# Designing a minibinder for a ferredoxin subunit

A tyrosine extends from one strand of our target, a protein annotated as the ferredoxin subunit of a nitrite reductase or a ring-hydroxylating dioxygenase. Around it lies a patch of strands and loops, the site for a 65-residue minibinder. Every structure and outcome here is a model's prediction, and no binding has been measured.

The target sequence: METEPRIATLERVPAESTFLFRVRNGDDEVREAILVRAGEDVACWLNYCQHFTHIKLDKGSGAAMRNGELVCENHGAYFEADSGICTYGPCEGATLPELEVTVDDGDVYLTDDAYEFVDTGPIEDDGDLTSTSNVEF

The starting binder: PPPLSEEDRRMFRELYEYYRRRILQMSDKEEAIRFLERMLDAFQDPEVREHAEEMYRELLRIVNQ

In silico complex, binder last:
Amino acid sequence: METEPRIATLERVPAESTFLFRVRNGDDEVREAILVRAGEDVACWLNYCQHFTHIKLDKGSGAAMRNGELVCENHGAYFEADSGICTYGPCEGATLPELEVTVDDGDVYLTDDAYEFVDTGPIEDDGDLTSTSNVEF
Amino acid sequence: PPPLSEEDRRMFRELYEYYRRRILQMSDKEEAIRFLERMLDAFQDPEVREHAEEMYRELLRIVNQ
Repeated sequence: METEPRIATLERVPAESTFLFRVRNGDDEVREAILVRAGEDVACWLNYCQHFTHIKLDKGSGAAMRNGELVCENHGAYFEADSGICTYGPCEGATLPELEVTVDDGDVYLTDDAYEFVDTGPIEDDGDLTSTSNVEF
Repeated sequence: PPPLSEEDRRMFRELYEYYRRRILQMSDKEEAIRFLERMLDAFQDPEVREHAEEMYRELLRIVNQ
């Protein structure tokens, strides 16, 4: 159908959690990213805790959030949803890596030239990680 | 508590030292307790929760000395 990289409708982005999707960076590596509500807008961050960057904020069912902050439940860090700034924990003052997104007419688009949209959902752990997705339509 | 991986053990040593330094710089005991409660509230992953509770209790002993 359309090949335009629309991430999701705005309705799919939870009010109190995150929407998880995959991107490909300039080194041909697949990474996880999350959408989170920031007031009436949407912010997009790479899905990795800045204290230990292999640890994911959203583990597949939405990141924990408290009072407008994302919480790394493995390492006790809090990140402001709208700025990505670590407000609590050993990485205080660091920021989540941001991806540029645009909300247009109720849809969220990946508008960051450094990344290519892959698909929604988490990276699968099994043998599909080394190839393009075998998505059935 | 169940044994941690080597990486997680290093993480908890680093976290303990960070929180210990922070609470020792606080003159207000109640502020220190609230700081530690925020730490404990973040650790909801069951793989690490029990170890975070042990760290919290140990740091509380320092605050209450």

That tyrosine is Y88. The target's strands also supply E69 and Y78, while its loops carry F52, the stretch from E73 to G76, and G89 and P90. The binder meets this surface with two helices and the loop after the second. Each design makes one mutation in the parent sequence, meaning the best binder so far.

## 1. What does M39I do beside the tyrosine?

The binder's M39, in helix 2, rests against target Y88 and hydrogen bonds to it through the backbone. Isoleucine here is predicted to be deleterious, so methionine stays.

The model cannot place this variant with confidence, leaving no contacts to interpret. Isoleucine branches close to the backbone and may fit against the ring less easily than flexible methionine.

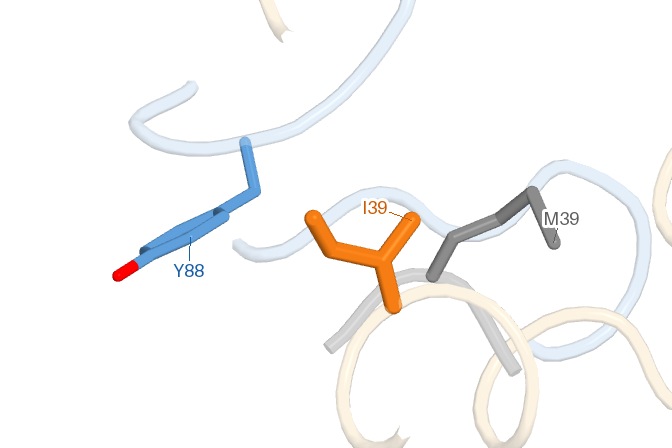
M39I beside target Y88, with the old side chain in gray, the new one in orange and the target in blue. Dashes in these pictures mark polar contacts in a single prediction; only those that persist from model to model count as bonds in the text.

## 2. What happens when E7D shortens an acid?

E7, in the binder's first helix, hydrogen bonds to target H54. The mutation is predicted to be neutral and is not carried forward.

D7 has no stable partner on the target, and binder L15 loses touch with target H51. Apparently the original hydrogen bond contributes little.

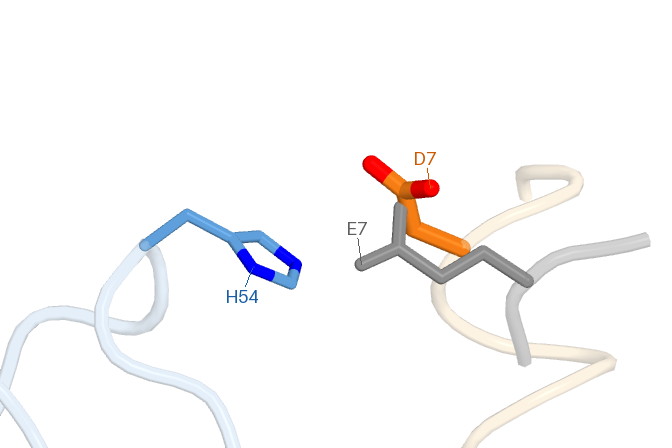
E7D shown with target H54.

## 3. How does D41Y compare with the acid it replaces?

In helix 2, the backbone of binder D41 hydrogen bonds to target R66. Tyrosine is expected to leave affinity about the same, and the parent sequence stands.

Y41 lies against R66 in place of that bond, while binder L15 trades target H51 for H75. Aromatic rings often stack with arginine, so one modest interaction may simply replace another.

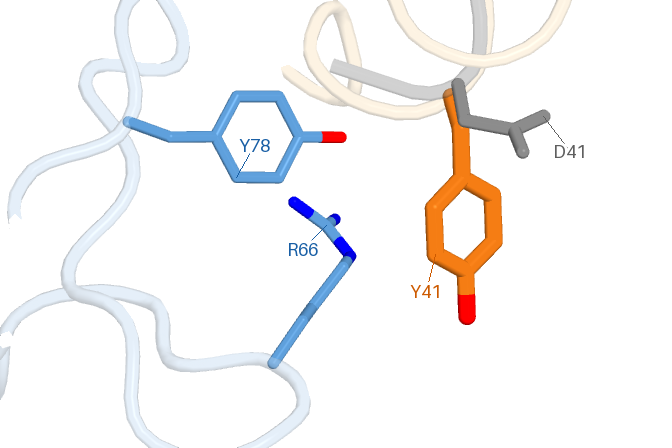
D41Y near target R66 and Y78.

## 4. What comes of reversing a charge with E7R?

This design returns to binder E7, the hydrogen-bonding partner of target H54, and makes it longer and positive. The mutation is expected to enhance affinity, and E7R enters the parent sequence.

R7 leans on H54 without the hydrogen bond. Elsewhere, binder D45 gains a salt bridge to target K59, and L15 again leaves target H51. Since shortening the acid changes little, the benefit may come from arginine's reach or charge, or from a small shift that lets the salt bridge form.

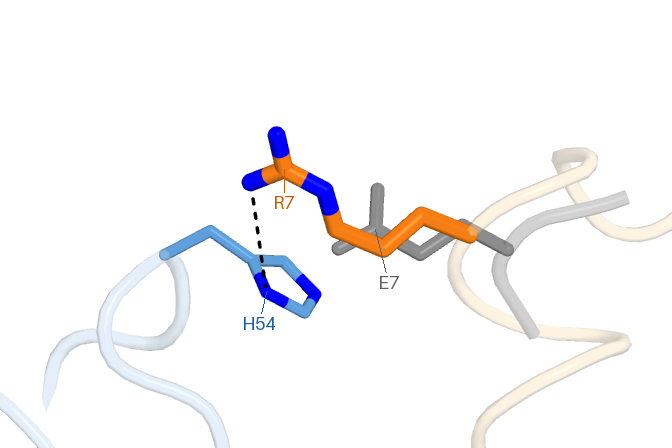
E7R next to target H54.

## 5. What is the effect of swapping rings with F43H?

Binder F43 sits in the loop after helix 2, covering target N74, H75 and G76. Histidine is predicted to be strongly deleterious and is left behind.

No reliable binding arrangement emerges for this variant. A plausible explanation is that the position needs a nonpolar side chain, because burying histidine's ring nitrogens is costly unless they find hydrogen-bonding partners.

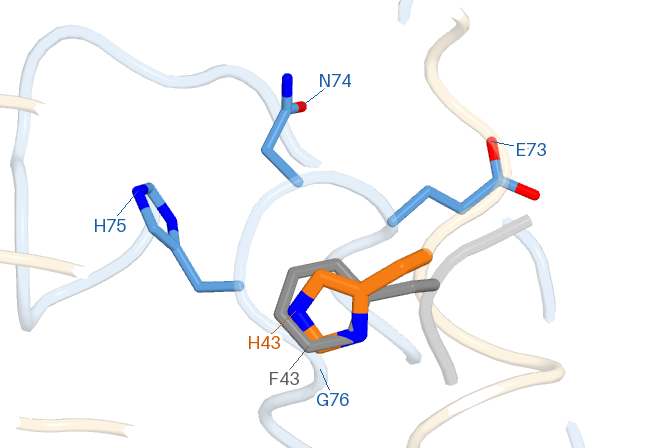
F43H with the target loop from E73 to G76.

## 6. How does the loop respond to D45P?

Binder D45 is a busy residue. It pairs with target K59, touches E73 and N74, and hydrogen bonds to both, backbone to backbone in the case of E73. Proline is predicted to be harmless, though with no advantage it is not adopted.

P45 keeps only a packing contact with E73, and binder V48 parts from target N74. In exchange, binder R38 hydrogen bonds to target T87, and the backbone of binder A42 to target Y78. These bonds, perhaps with a stiffer loop, may offset the losses.

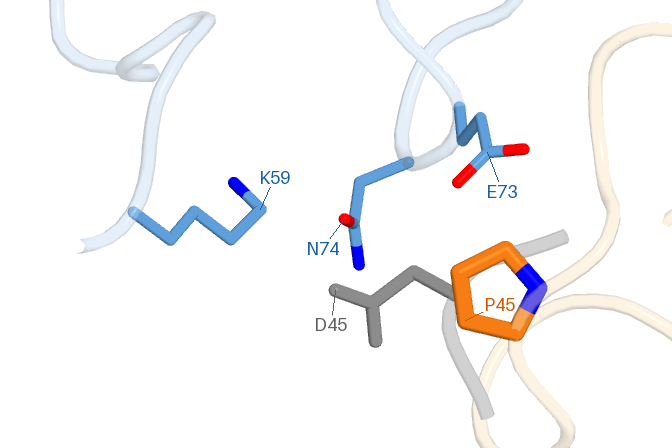
D45P among target K59, E73 and N74.

## 7. What does a larger side chain do in D8Y?

In helix 1, binder D8 only grazes target H54. Replacing it with tyrosine is predicted to be beneficial, and the parent sequence becomes E7R/D8Y.

Y8 reaches target N74, lying against it and forming a hydrogen bond. Tyrosine probably spans a gap that aspartate is too short to cross, and its combination of a flat ring and a hydroxyl suits a polar neighbor like asparagine.

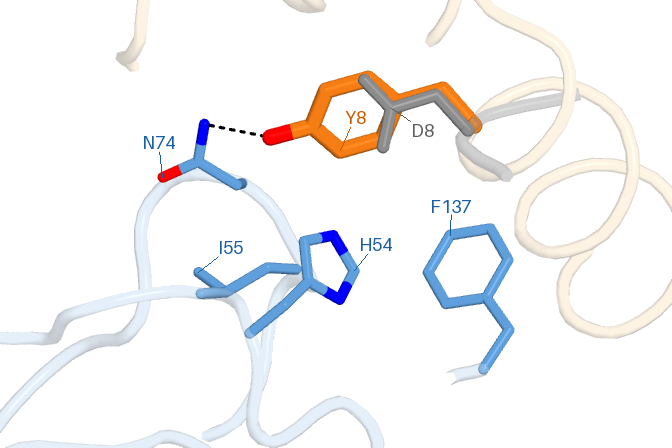
D8Y with target H54, I55, N74 and F137.

## 8. How does F43M fare against the target loop?

Binder F43, still in contact with target N74, H75 and G76, now exchanges its ring for a flexible chain. The change is predicted to be helpful, making the parent sequence E7R/D8Y/F43M.

M43 touches only H75, so the contacts alone do not explain the gain. Taken with the histidine result, it suggests that nonpolar character matters more here than a ring does, and that methionine may adapt more comfortably to the loop's shape.

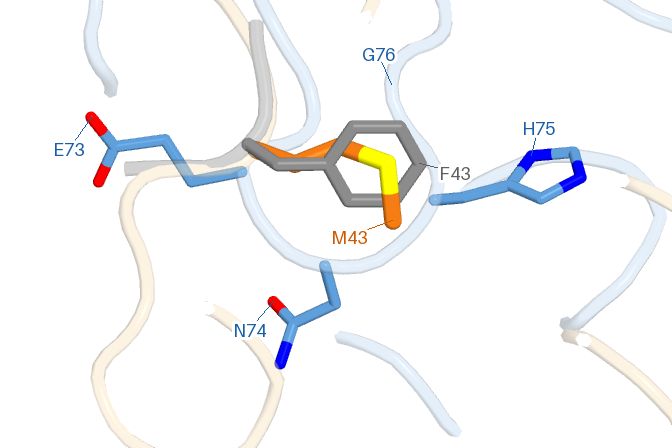
F43M alongside target E73, N74, H75 and G76.

## 9. What follows from V48Y?

V48, in the binder's loop, sits against target N74, which binder Y8 also contacts. Tyrosine at position 48 is expected to reduce affinity sharply, so valine remains.

Y48 hardly meets N74. Binder Y8 also loses its hydrogen bond to that residue, and binder M11 loses its contact with it. The large ring seems to disturb a corner that its neighbors already fill.

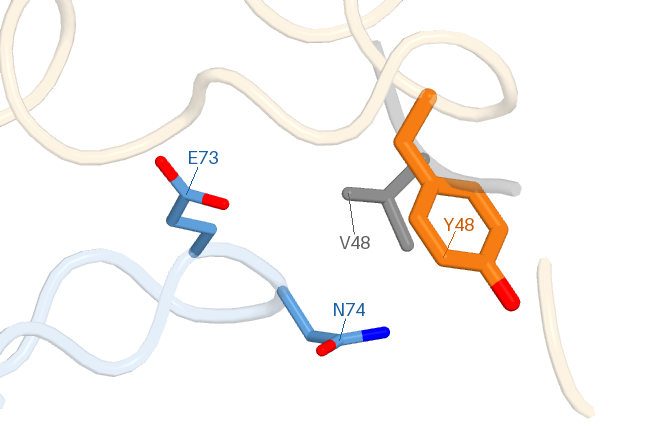
V48Y near target E73 and N74.

## 10. What does F35M change in helix 2?

Binder F35 presses against target Y88, and its backbone hydrogen bonds to the same residue. Here methionine is predicted to be harmful, and the parent sequence keeps phenylalanine.

M35 preserves the backbone bond but loses the packing. The effect spreads: binder Y19 separates from Y88, and the backbones of binder R38 and M39 lose their bonds to target Y78 and Y88, respectively. The rigid ring probably helps seat both helices around Y88. The same substitution can thus have opposite effects at two positions.

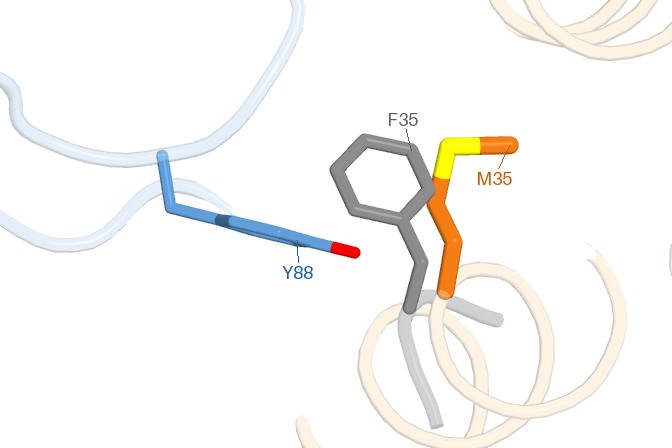
F35M beside target Y88.

## 11. What happens when Y19K introduces a charge?

From helix 1, binder Y19 also rests on target Y88. Lysine is predicted to be highly deleterious and is not retained.

The model is unsure how this variant would sit on the target, so any reason is tentative. A charged amine may be poorly accommodated among the largely nonpolar side chains that surround Y88.

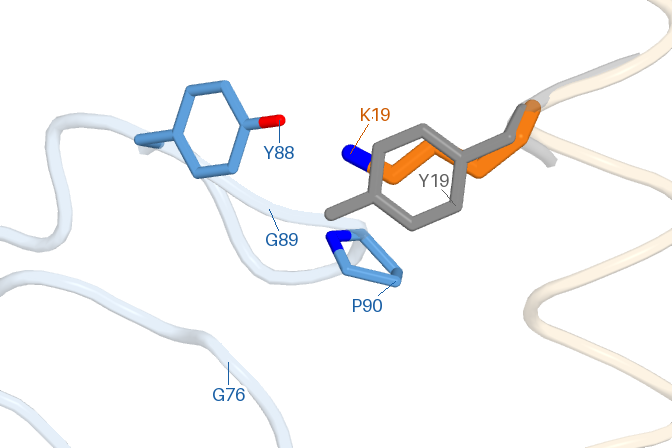
Y19K laid onto the earlier design's pose, with target G76, Y88, G89 and P90.

## 12. How does Y8D behave in the current background?

Binder Y8 touches target N74 and hydrogen bonds to it. This mutation restores the starting aspartate, now in the presence of M43. It is expected to reduce affinity substantially, and Y8 stays.

D8 makes no lasting contact with the target. The result agrees with design 7 and supports the idea that reaching N74 is what makes the tyrosine valuable.

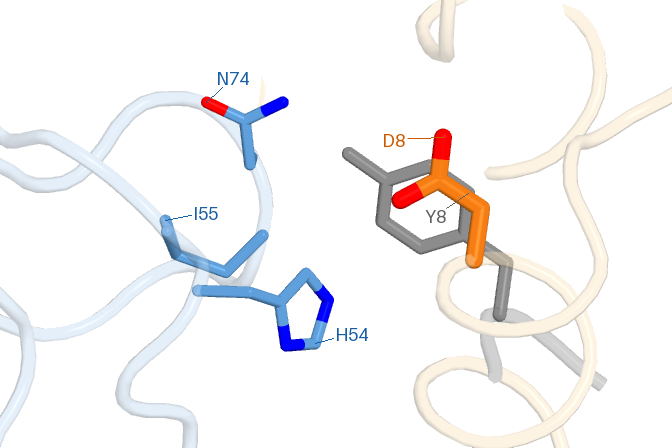
Y8D with target H54, I55 and N74.

## 13. What does Y18Q do at the glycine and proline?

Binder Y18, in helix 1, lies across target G89 and P90 and hydrogen bonds to the G89 backbone. The switch to glutamine is predicted to be very harmful, leaving the parent sequence as it is.

Q18 still touches P90, but both interactions with G89 disappear, as does the contact between binder L15 and target H75. Glycine exposes its backbone and proline packs well against aromatic rings, so tyrosine likely matches this surface in a way glutamine cannot.

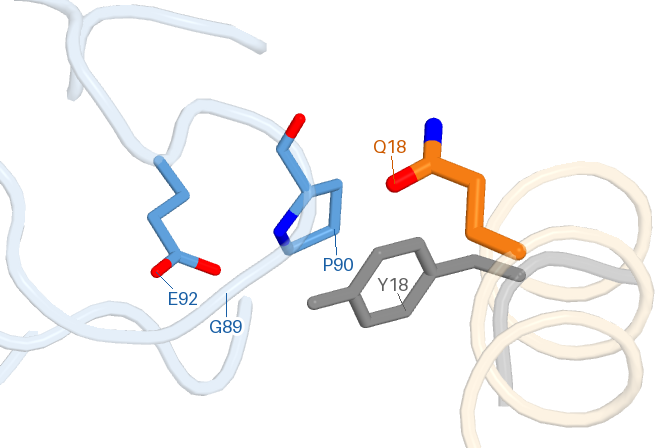
Y18Q near target G89, P90 and E92.

## 14. How does the interface take A42N?

In helix 2, binder A42 nestles against target G76 and Y78. Asparagine is expected to reduce affinity by a wide margin, so alanine is kept.

The predicted complex is too uncertain to show new contacts. Alanine facing glycine lets two backbones approach closely, and there is probably too little room for a larger, polar side chain.

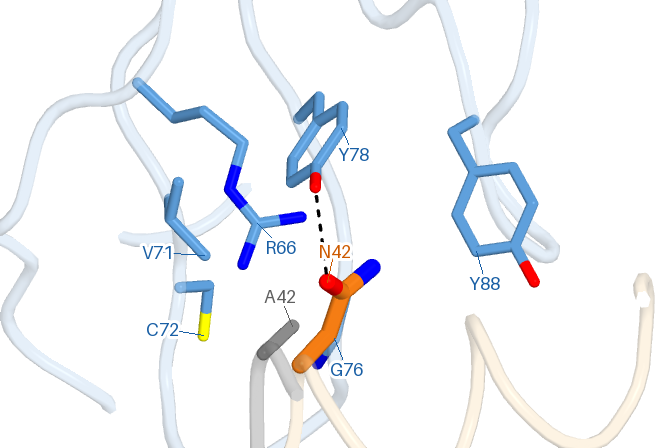
A42N with target R66, V71, C72, G76, Y78 and Y88.

## 15. What results from L15M?

Binder L15, in helix 1, contacts target H75 and P90. This mutation is predicted to be neutral, and leucine remains in the parent sequence.

M15 keeps both partners, while binder Y19 picks up a contact with P90. The two nonpolar side chains are similar in size and appear to do the same job.

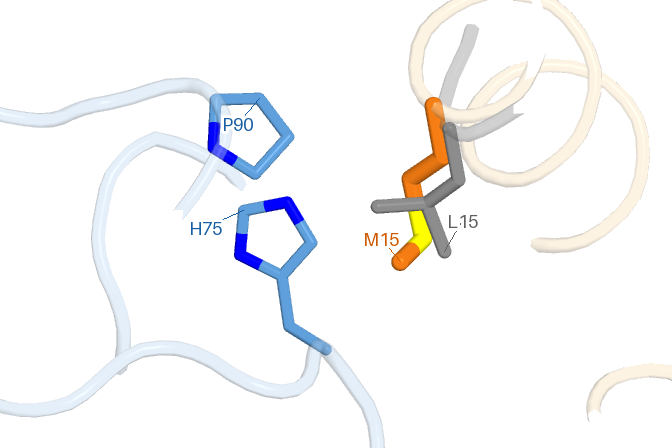
L15M beside target H75 and P90.

## 16. What about Y19V?

Binder Y19, the helix 1 neighbor of target Y88, now becomes small and nonpolar. Valine is predicted to be harmless but no improvement, so it is not carried forward.

V19 only brushes Y88. However, binder Y18 now touches Y88 and hydrogen bonds to target E92, and binder E14 meets target P90. Neighbors may be compensating for the missing ring, which suggests that the trouble with lysine lies more in its charge than in the loss of tyrosine.

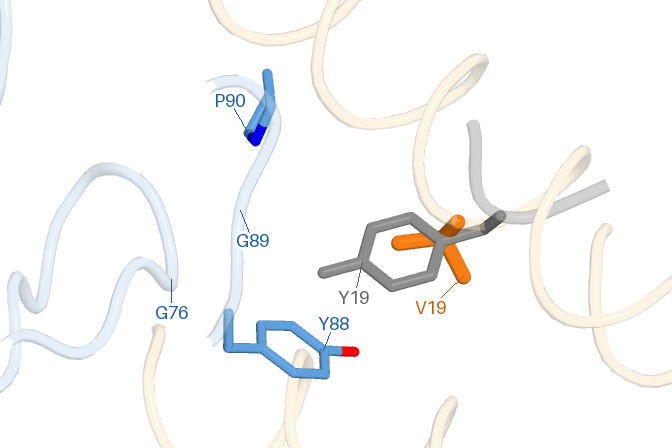
Y19V with target G76, Y88, G89 and P90.

## 17. What does Q44V do in the loop?

Binder Q44 lies against target E73, and their backbones share a hydrogen bond. With valine, affinity is expected to stay much the same, and the parent sequence is unchanged.

V44 maintains both interactions. The position probably contributes mainly through its backbone, which either residue can supply.

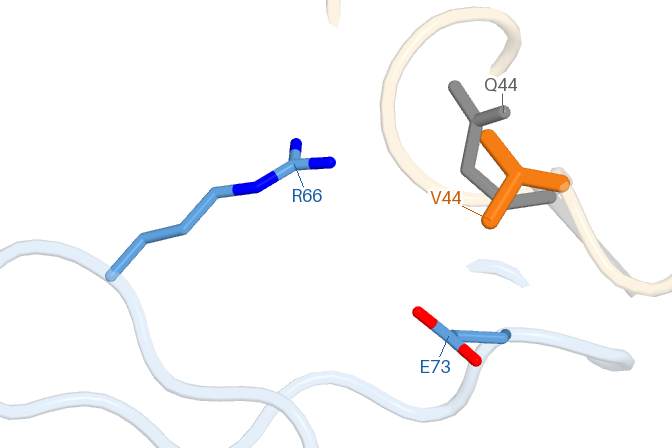
Q44V near target R66 and E73.

## What the target wants from a binder

The best design is E7R/D8Y/F43M. It is predicted to be far better than the starting binder, and its interface is modelled with confidence.

Its sequence: PPPLSERYRRMFRELYEYYRRRILQMSDKEEAIRFLERMLDAMQDPEVREHAEEMYRELLRIVNQ

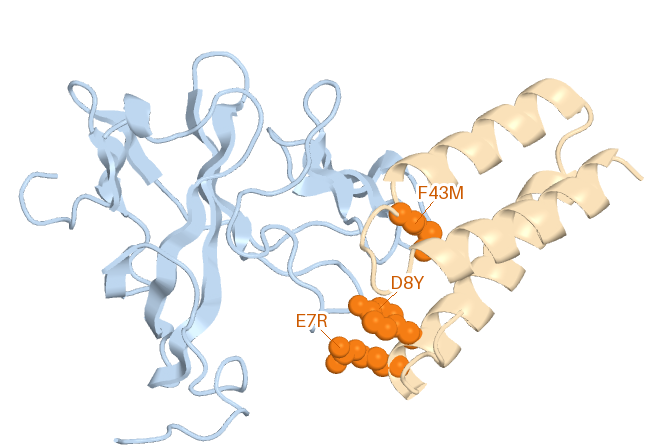
The final complex, with the target in pale blue, the binder in pale orange and the side chains of E7R/D8Y/F43M as orange spheres.

The predictions favor a binder that holds two neighboring patches. The first runs from target Y88 to P90, where the preferred binder residues are an aromatic ring at 35, methionine over isoleucine at 39, and tyrosine at 18 to cover G89 and P90. Binder position 19 accepts tyrosine or valine, and position 15 takes leucine or methionine.

The second patch is the target loop from E73 to G76. Here the predictions favor binder tyrosine at 8 to reach N74, a tiny side chain at 42, a flexible nonpolar one at 43 and compact valine at 48. Arginine is preferred to either acid at binder position 7, although it is not among the final design's steady contacts. Binder positions 41, 44 and 45 each tolerate the one substitution tried, despite their polar contacts.

The changes to avoid, according to the model, are lysine at binder position 19, polar replacements at 42 and 43, added bulk at 48, and loss of the rings at 8, 18 and 35.